# Nanobody variants against Enterocin A Immunity protein

The target is Enterocin A Immunity protein from Streptococcus: MMKTNDKVKQNQIMTDCYNLLLNPDIYSEERELLLEYKQKVEAGRDFSRQSYRLCRDLQRLSLRYFQEKKKLSLPVKAFYDSLNDLERAELRNNEIAKGIIAASATWL

Starting nanobody, numbered sequentially rather than by an antibody scheme: DVQLVESGGGLVQPGGSLRLSCAASGFTISDYLSGWFRQAPGKEREFIGSISARDSITFYAVSEKGRFTISRDNSKNTLYLQMNSLRPEDTAVYYCAATGHVGGTLQFYWGQGTLVTVSS

Predicted starting complex, target first:
């Protein structure tokens, strides 16, 4: 099964998160969101749920920055893209699982 | 009053070892995520690794695994980087950094750097 690959992916994302947290070139608001994310993941919160929340928060920050004629820092944008791709894949898998459950309920 | 000061850099031969120190003053470093990065001339900053607040869990960049060890001595309020099997490619200015919340305010500190030269 893909459990080893899932842990490798999570470790890579968290390593990237630590890199960003210690990077002087990211904005303070980006660092705050990343720090909250790291703390929640390390506290045992659901990695997928916390990653989804971070994507949402970065999207909102990006919108606010655009209104201020500003963009996410390049390192955070790259991280967001990789995290967003992961969250889209997980959402698709959850929709497939819900369909299977609904089909089972139908023939009972 | 708040600062991080790196020390222990210098000239070392390939294959040698060096221990860098990062002394924190004005704050308690064990309350922060802290770590090391480096910058070689003309290159982008490169993350080396970090150590978590309080529970001292370490993370390393994949490329640096096995040669470098991060540790923290809370009694001396000091972060360390042990570097072994040094190569000319490790020549860079090494920086420590720390981040976290103190009194509900996000803090970020980084030092002025210490030069490590690995001569061929």
């Amino acid at each position: 099964m893909m459990k080893t690959n899932d842990k490798v992916k999570q470790n890579q994302i968290m390593t990237d998160c630590y890199n960003l947290l210690l990077n002087p070139d990211i904005y303070s608001e980006e660092r705050e969101l990343l720090l909250e994310y790291k703390q929640k993941v390390e506290a045992g919160r659901d990695f997928s749920r916390q990653s989804y929340r971070l994507c949402r928060d970065l999207q909102r920050l990006s919108l606010r920055y655009f209104q201020e004629k500003k963009k996410l820092s390049l390192p955070v944008k790259a991280f967001y893209d990789s995290l967003n791709d992961l969250e889209r894949a997980e959402l698709r898998n959850n929709e497939i699982a819900k369909g299977i459950i609904a089909a089972s309920a139908t023939w009972l | 009053d708040v600062q991080l000061v790196e020390s222990g850099g210098g000239l070392v031969q390939p294959g040698g070892s060096l221990r860098l120190s990062c002394a924190a003053s004005g704050f308690t470093i064990s309350d922060y995520l802290s770590g090391w990065f480096r910058q070689a001339p003309g290159k982008e900053r490169e993350f080396i690794g970090s150590i978590s607040a309080r529970d001292s869990i370490t993370f390393y960049a994949v490329s640096e695994k096995g040669r470098f060890t991060i540790s923290r001595d809370n009694s001396k309020n000091t972060l360390y980087l042990q570097m072994n099997s040094l190569r000319p490619e490790d020549t860079a200015v090494y920086y420590c950094a720390a981040t976290g919340h103190v009194g509900g305010t996000l803090q970020f500190y980084w030092g002025q750097g210490t030069l490590v030269t690995v001569s061929s």

All structures and binding effects described here are computed, and none has been measured.

## 1. A97→F/L106→K

Both substitutions fall in the binder's CDR3, where A97 rests against target L22 and L106 lies across target S28, R31 and E32. The pair is predicted to destabilize the complex severely, and the starting design remains the running best. No reliable binding arrangement emerges. The phenyl ring may crowd L22, or the lysine may sit poorly beside the positive R31, but this candidate cannot separate the two effects.

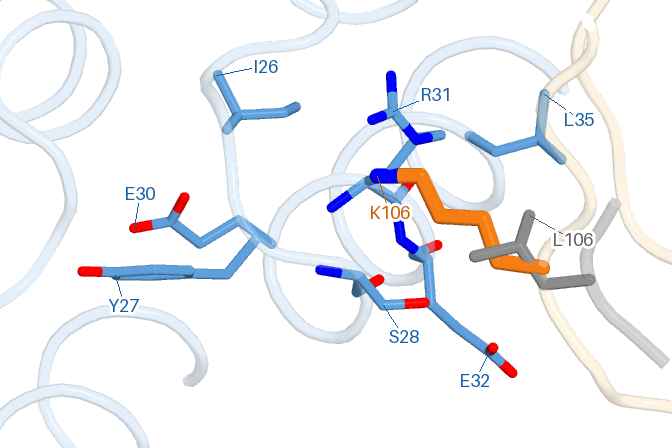
L106→K laid onto the earlier design's pose, with the old side chain in gray, the new one in orange and target residues, including S28, R31 and E32, in blue. Throughout, dashed lines are the polar contacts of just the one model drawn; the discussion ignores those that don't recur across predictions.

## 2. A98→D

A98, in the binder's CDR3, only grazes target L22. With aspartate here, the candidate ranks far lower than the running best. The prediction cannot place it convincingly on the target. A charge in a sheltered position would be costly and could disturb the base of the loop, though the sparse contacts do not establish this.

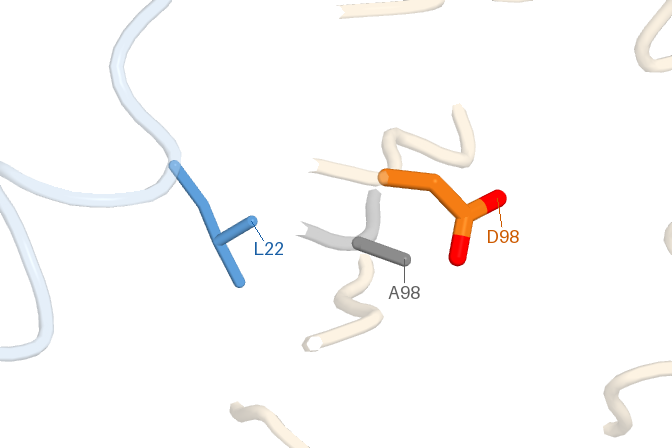
Binder substitution A98→D beside target L22.

## 3. F59→W

In the binder's CDR2, F59 lies against target Y18. Tryptophan is predicted to stabilize the complex greatly, and this candidate becomes the running best. W59 keeps the contact with Y18 and also reaches target N11 and M14. These residues occupy successive turns of a helix, so the likely advantage is that the larger indole covers a stretch of helical surface that a phenyl ring cannot span.

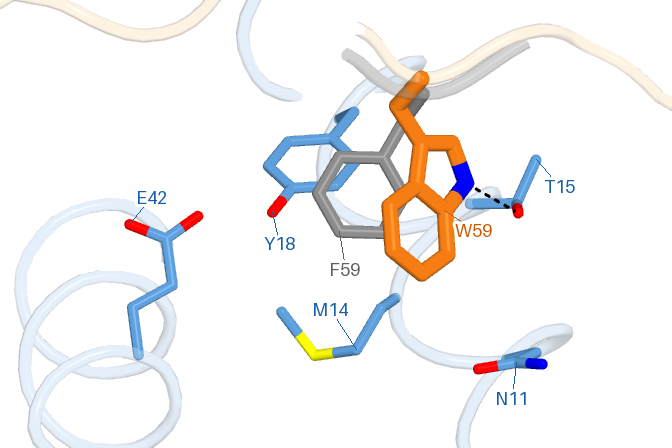
F59→W with target N11, M14, T15, Y18 and E42.

## 4. G100→A

This substitution adds a methyl group to the binder's G100, a CDR3 residue in marginal contact with target L35. The candidate comes out far behind the running best in the prediction and has no dependable bound model. Glycine fits tight spaces and adopts backbone angles that are unfavorable for other residues, and the loop may rely on either property.

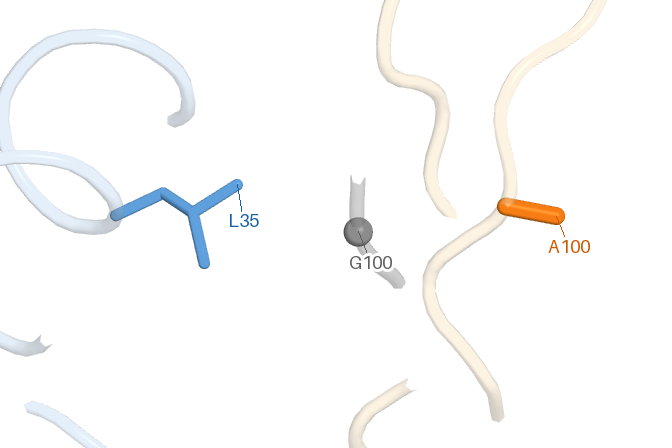
G100→A near target L35, superimposed on the earlier design's pose.

## 5. T99→I

The binder's T99, also in CDR3, sits against target L21. Isoleucine is predicted to be very harmful, leaving the nanobody's placement uncertain. Both side chains branch close to the backbone, but isoleucine has an ethyl group where threonine has a hydroxyl. The added bulk may not fit, or the loop may need the polar group.

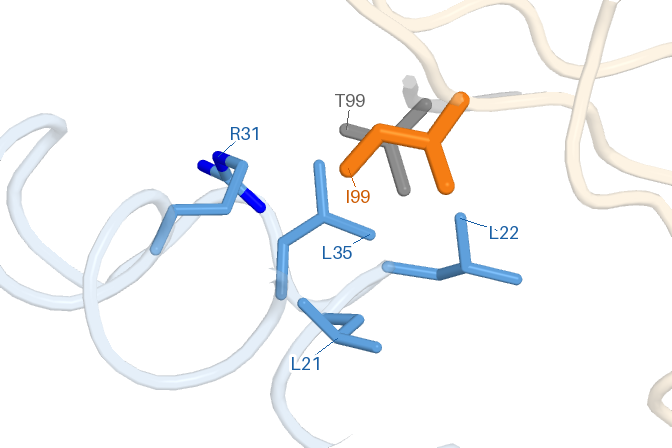
T99→I among target L21, L22, R31 and L35.

## 6. F108→M

F108 in the binder's CDR3 contacts target L22, P24 and R31. The methionine candidate ranks much lower than the running best. M108 meets the same target residues, but the binder's framework residue F37 loses its contact with P24. A flexible chain probably fills this space less well than a flat, rigid ring, loosening the neighboring packing around the proline.

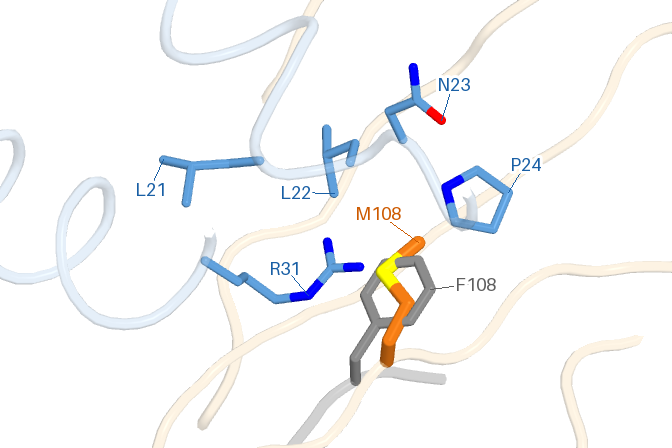
F108→M with target L21, L22, N23, P24 and R31.

## 7. A97→Y

Tyrosine replaces the binder's A97, whose methyl group touches target L22 from the base of CDR3. The substitution is predicted to destabilize the complex strongly, and no trustworthy pose results. There is probably too little room for an aromatic ring. Crowding could likewise have affected A97→F in candidate 1, although the role of L106→K remains unresolved.

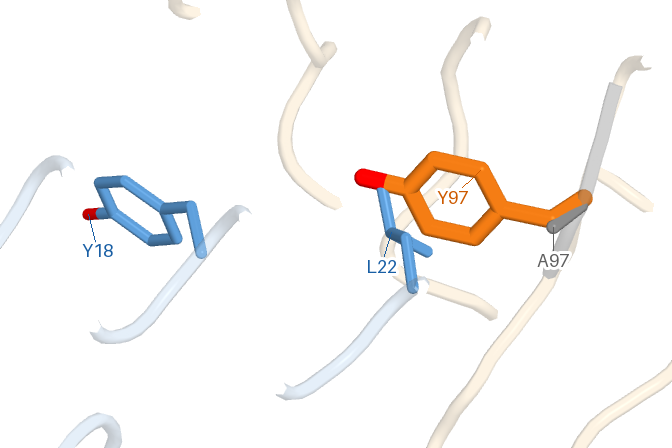
A97→Y overlaid on the earlier design's pose, with target Y18 and L22.

## 8. F108→L

Leucine takes the place of the binder's F108, the CDR3 ring lying among target L22, P24 and R31. In the prediction, this candidate comes out far behind. It has no well-defined position on the target from which to read new contacts. Since leucine and methionine are both nonpolar, hydrophobicity alone seems insufficient here, and the ring's size and shape probably matter.

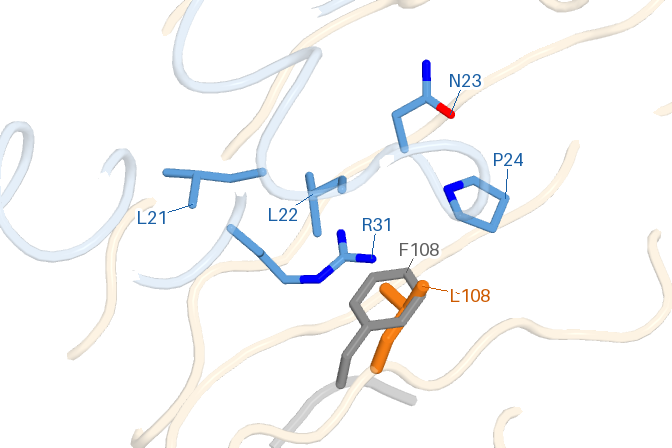
F108→L and nearby target residues, including L22, P24 and R31.

## 9. S34→T

S34, in the binder's CDR1, makes only glancing contact with target L22. With threonine, the candidate ranks lower than the running best. T34 is just as peripheral to L22, so the contacts do not explain the drop. The extra methyl group might disturb packing within the nanobody itself.

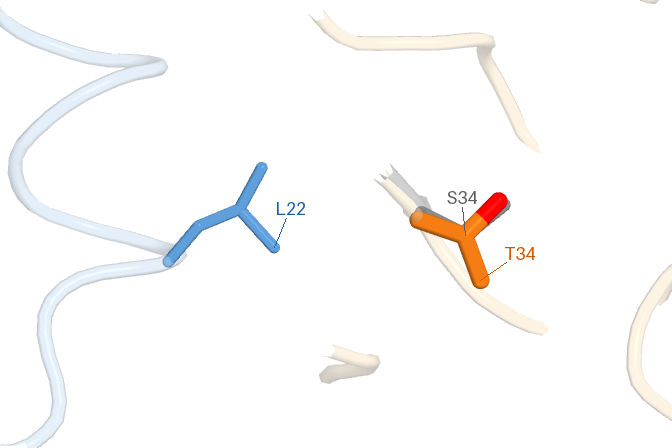
Binder substitution S34→T next to target L22.

## 10. G35→Y

The next CDR1 residue in the binder, G35, also just brushes target L22. Placing tyrosine here is predicted to be highly harmful, and the model settles on no credible complex. Light contact need not mean spare room: the absence of a side chain may be what lets the target approach this face of the nanobody.

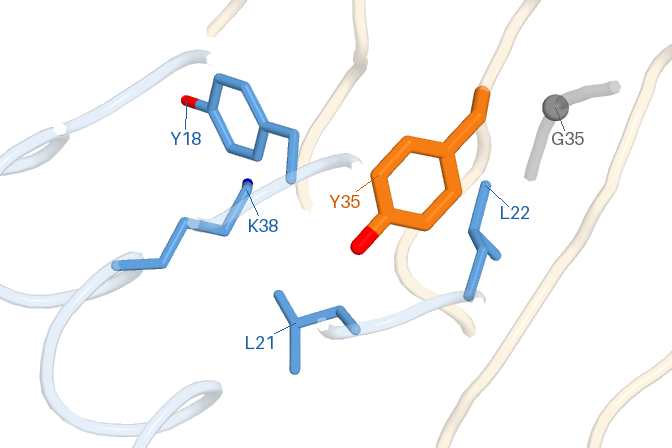
G35→Y with target Y18, L21, L22 and K38.

## 11. T99→A

This candidate shortens the binder's T99, the CDR3 residue resting on target L21. It ranks far below the running best. A99 only skims target L21, L22 and R31, which suggests that it is too short to fill the space. Taken with the isoleucine result, this points to a position suited to threonine's intermediate size, its hydroxyl, or both.

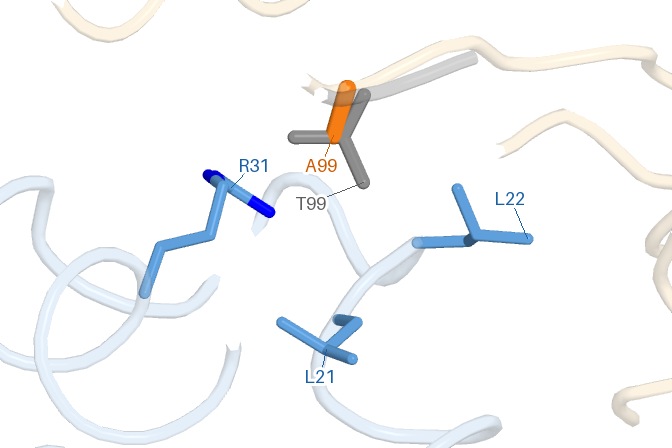
T99→A facing target L21, L22 and R31.

## 12. W59→L

The binder's W59 stretches from CDR2 across target N11, M14 and Y18. Exchanging it for leucine is predicted to destabilize the complex greatly, so tryptophan stays. The bound arrangement becomes too uncertain to interpret. Tryptophan ranks above both phenylalanine and leucine, consistent with a need for a broad aromatic surface along this helix.

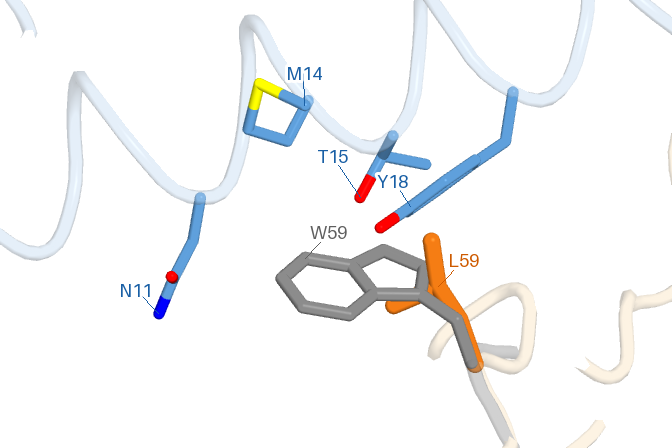
W59→L placed on the earlier design's pose, with target N11, M14, T15 and Y18.

## 13. H101→R

In the running best, CDR3 residue H101 hydrogen-bonds to target E32 and lies against both E32 and L35. The arginine candidate comes out ahead in the prediction and becomes the running best, carrying W59 and R101. R101 forms a salt bridge with E32 but does not retain histidine's packing. Histidine is mostly neutral at physiological pH, so a full positive charge opposite the glutamate plausibly outweighs that loss.

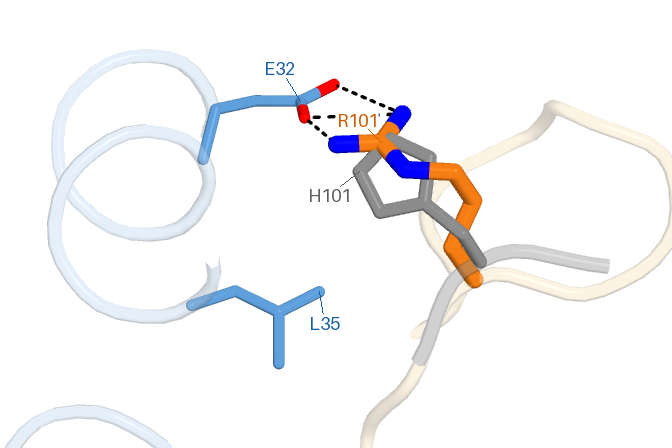
H101→R opposite target E32 and L35.

## 14. L33→G

L33, in the binder's CDR1, touches target Y18, L21, L22 and K38. Removing its side chain is predicted to be very harmful, and no reliable pose remains. Glycine probably leaves a gap over this largely hydrophobic patch, and it may also make CDR1 more flexible.

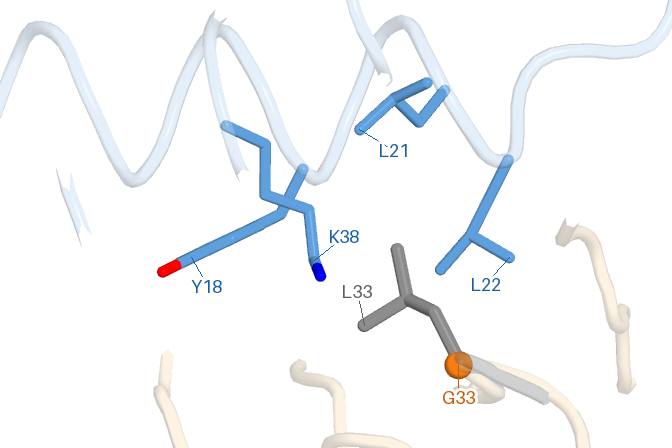
L33→G mapped onto the earlier design's pose, with target Y18, L21, L22 and K38.

## 15. G35→W

Tryptophan is introduced at the binder's G35, a CDR1 position that scarcely reaches target L22. This candidate ranks far lower than the running best, with no convincing fit to the target. Tyrosine and tryptophan give the same result, which supports the idea that a large ring obstructs the approach. Neither shows whether a small side chain would fit.

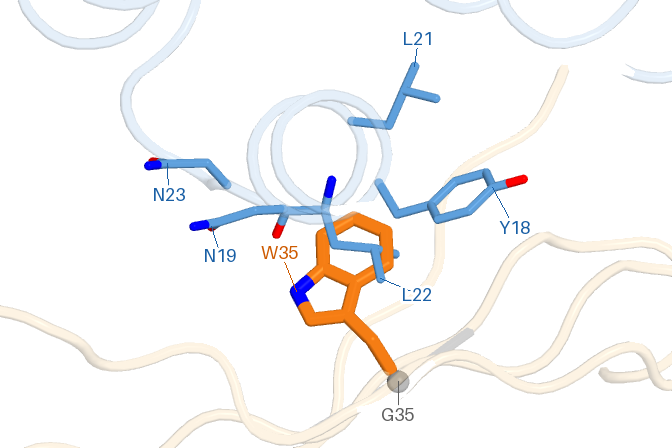
G35→W alongside target Y18, N19, L21, L22 and N23.

## 16. S50→R

S50, in the binder's CDR2, has only faint contact with target Y18 and L22. Arginine here is predicted to destabilize the complex. R50 does press against Y18, but its neighbors change partners: binder F47 trades target T15 for L22, and binder W59 loses target N11 and M14. The long, charged side chain seems to gain its own contact at the expense of the tryptophan's fit along the helix.

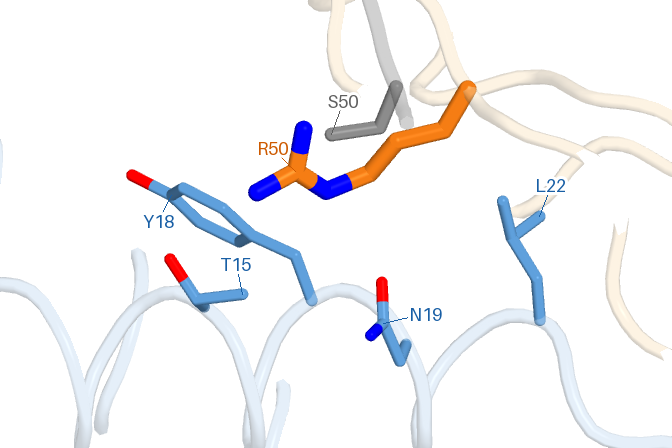
S50→R with target T15, Y18, N19 and L22.

## 17. S50→I/R101→K

Two binder positions change together: S50 in CDR2, at the fringe of target Y18 and L22, and R101 in CDR3, which forms a salt bridge with target E32. The candidate ranks higher and becomes the running best, with I50 and K101 joining W59.

I50 sits against Y18 and L22, while K101 keeps the salt bridge and adds packing against E32. Elsewhere, binder W59 gains a hydrogen bond to target T15, and binder L33 gives up Y18 and L22. Isoleucine may cover the hydrophobic patch better, and lysine may fit the glutamate more closely. Neither substitution is tested alone, so the gain belongs to the pair.

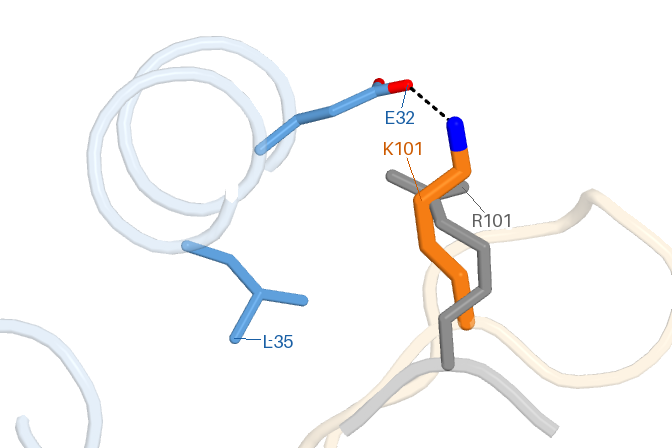
R101→K with target E32 and L35.

## 18. A97→I

The binder's A97, in contact with target L22 at the start of CDR3, becomes isoleucine. The prediction puts this candidate behind the running best. I97 still meets L22, but binder T99 loses its contact with target L21. The larger side chain probably props the loop away from the target, a milder form of the crowding inferred for aromatic rings here.

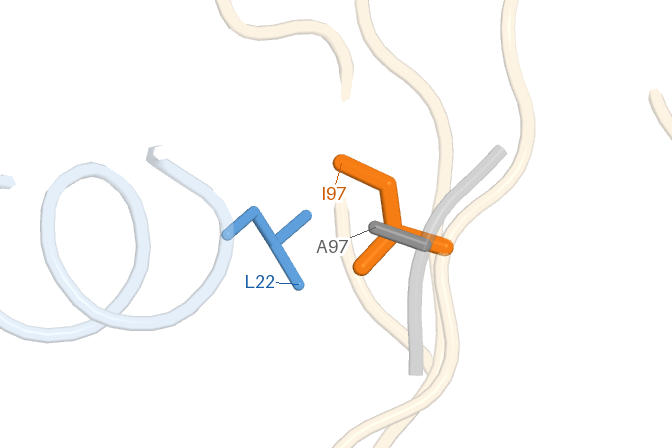
Binder substitution A97→I against target L22.

## 19. I50→F

I50, in the binder's CDR2, covers target Y18 and L22. Phenylalanine is predicted to be harmful, and isoleucine is retained. F50 keeps Y18 but contacts target K38 in place of L22, which binder L33 picks up again. Binder W59 also loses target M14, and binder K101 no longer packs against target E32. As with arginine, a bulky residue at position 50 appears to unsettle contacts elsewhere.

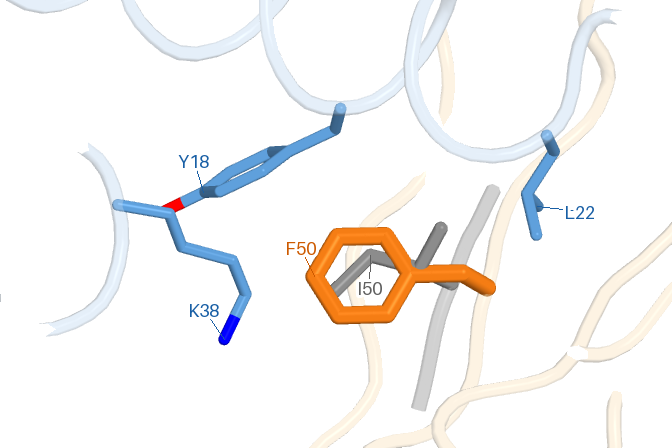
I50→F with target Y18, L22 and K38.

## The best design and what the target favors

The best design overall is candidate 17, which carries S50→I/F59→W/H101→K relative to the start. It ranks far higher than the starting nanobody, and its interface is predicted with confidence.

Final sequence: DVQLVESGGGLVQPGGSLRLSCAASGFTISDYLSGWFRQAPGKEREFIGIISARDSITWYAVSEKGRFTISRDNSKNTLYLQMNSLRPEDTAVYYCAATGKVGGTLQFYWGQGTLVTVSS

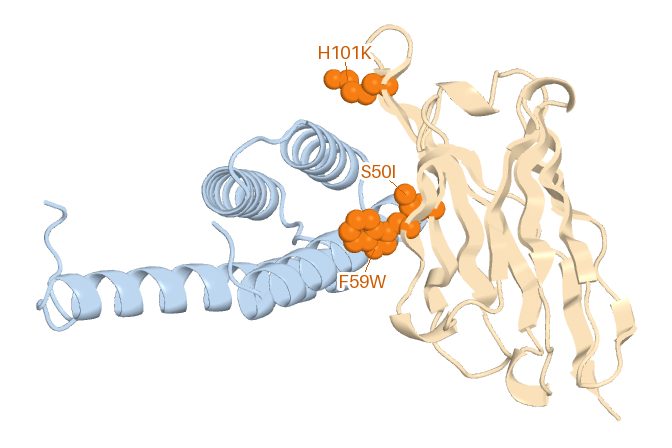
The whole final complex, with the target in pale blue, the binder in pale orange and side chains that differ from the start as orange spheres.

The predictions favor a binder that closely covers the target's hydrophobic patch at Y18, L21 and L22. Medium-sized aliphatic side chains suit binder positions 33 and 50, with leucine at 33 and isoleucine at 50, although the evidence for I50 comes partly from a paired substitution. In CDR3, alanine is preferred at 97 against L22, and threonine at 99 against L21 and R31.

Aromatic residues are favored on either side of this patch. Binder W59 spans target N11, M14 and Y18, hydrogen-bonds to T15, and gives the largest predicted gain of any single substitution. Binder F108 lies among target L22, P24 and R31, where neither methionine nor leucine replaces it well. Opposite target E32, the predictions favor a positive charge at binder position 101, without settling whether lysine or arginine is better.

Other contacts appear in the model but are not tested individually. Binder L106 lies across target S28, R31 and E32. From the binder's framework, F37 and W110 meet target P24, F47 rests on target T15, Y18 and N19, and R45 hydrogen-bonds to target N19 and touches N23.

In the binder, the predictions disfavor large rings at 35, added bulk at 97, arginine or phenylalanine at 50, and smaller side chains at 33, 59, 99 and 108. They also favor keeping S34, A98 and G100, which hardly touch the target yet fare worse with each substitution tried.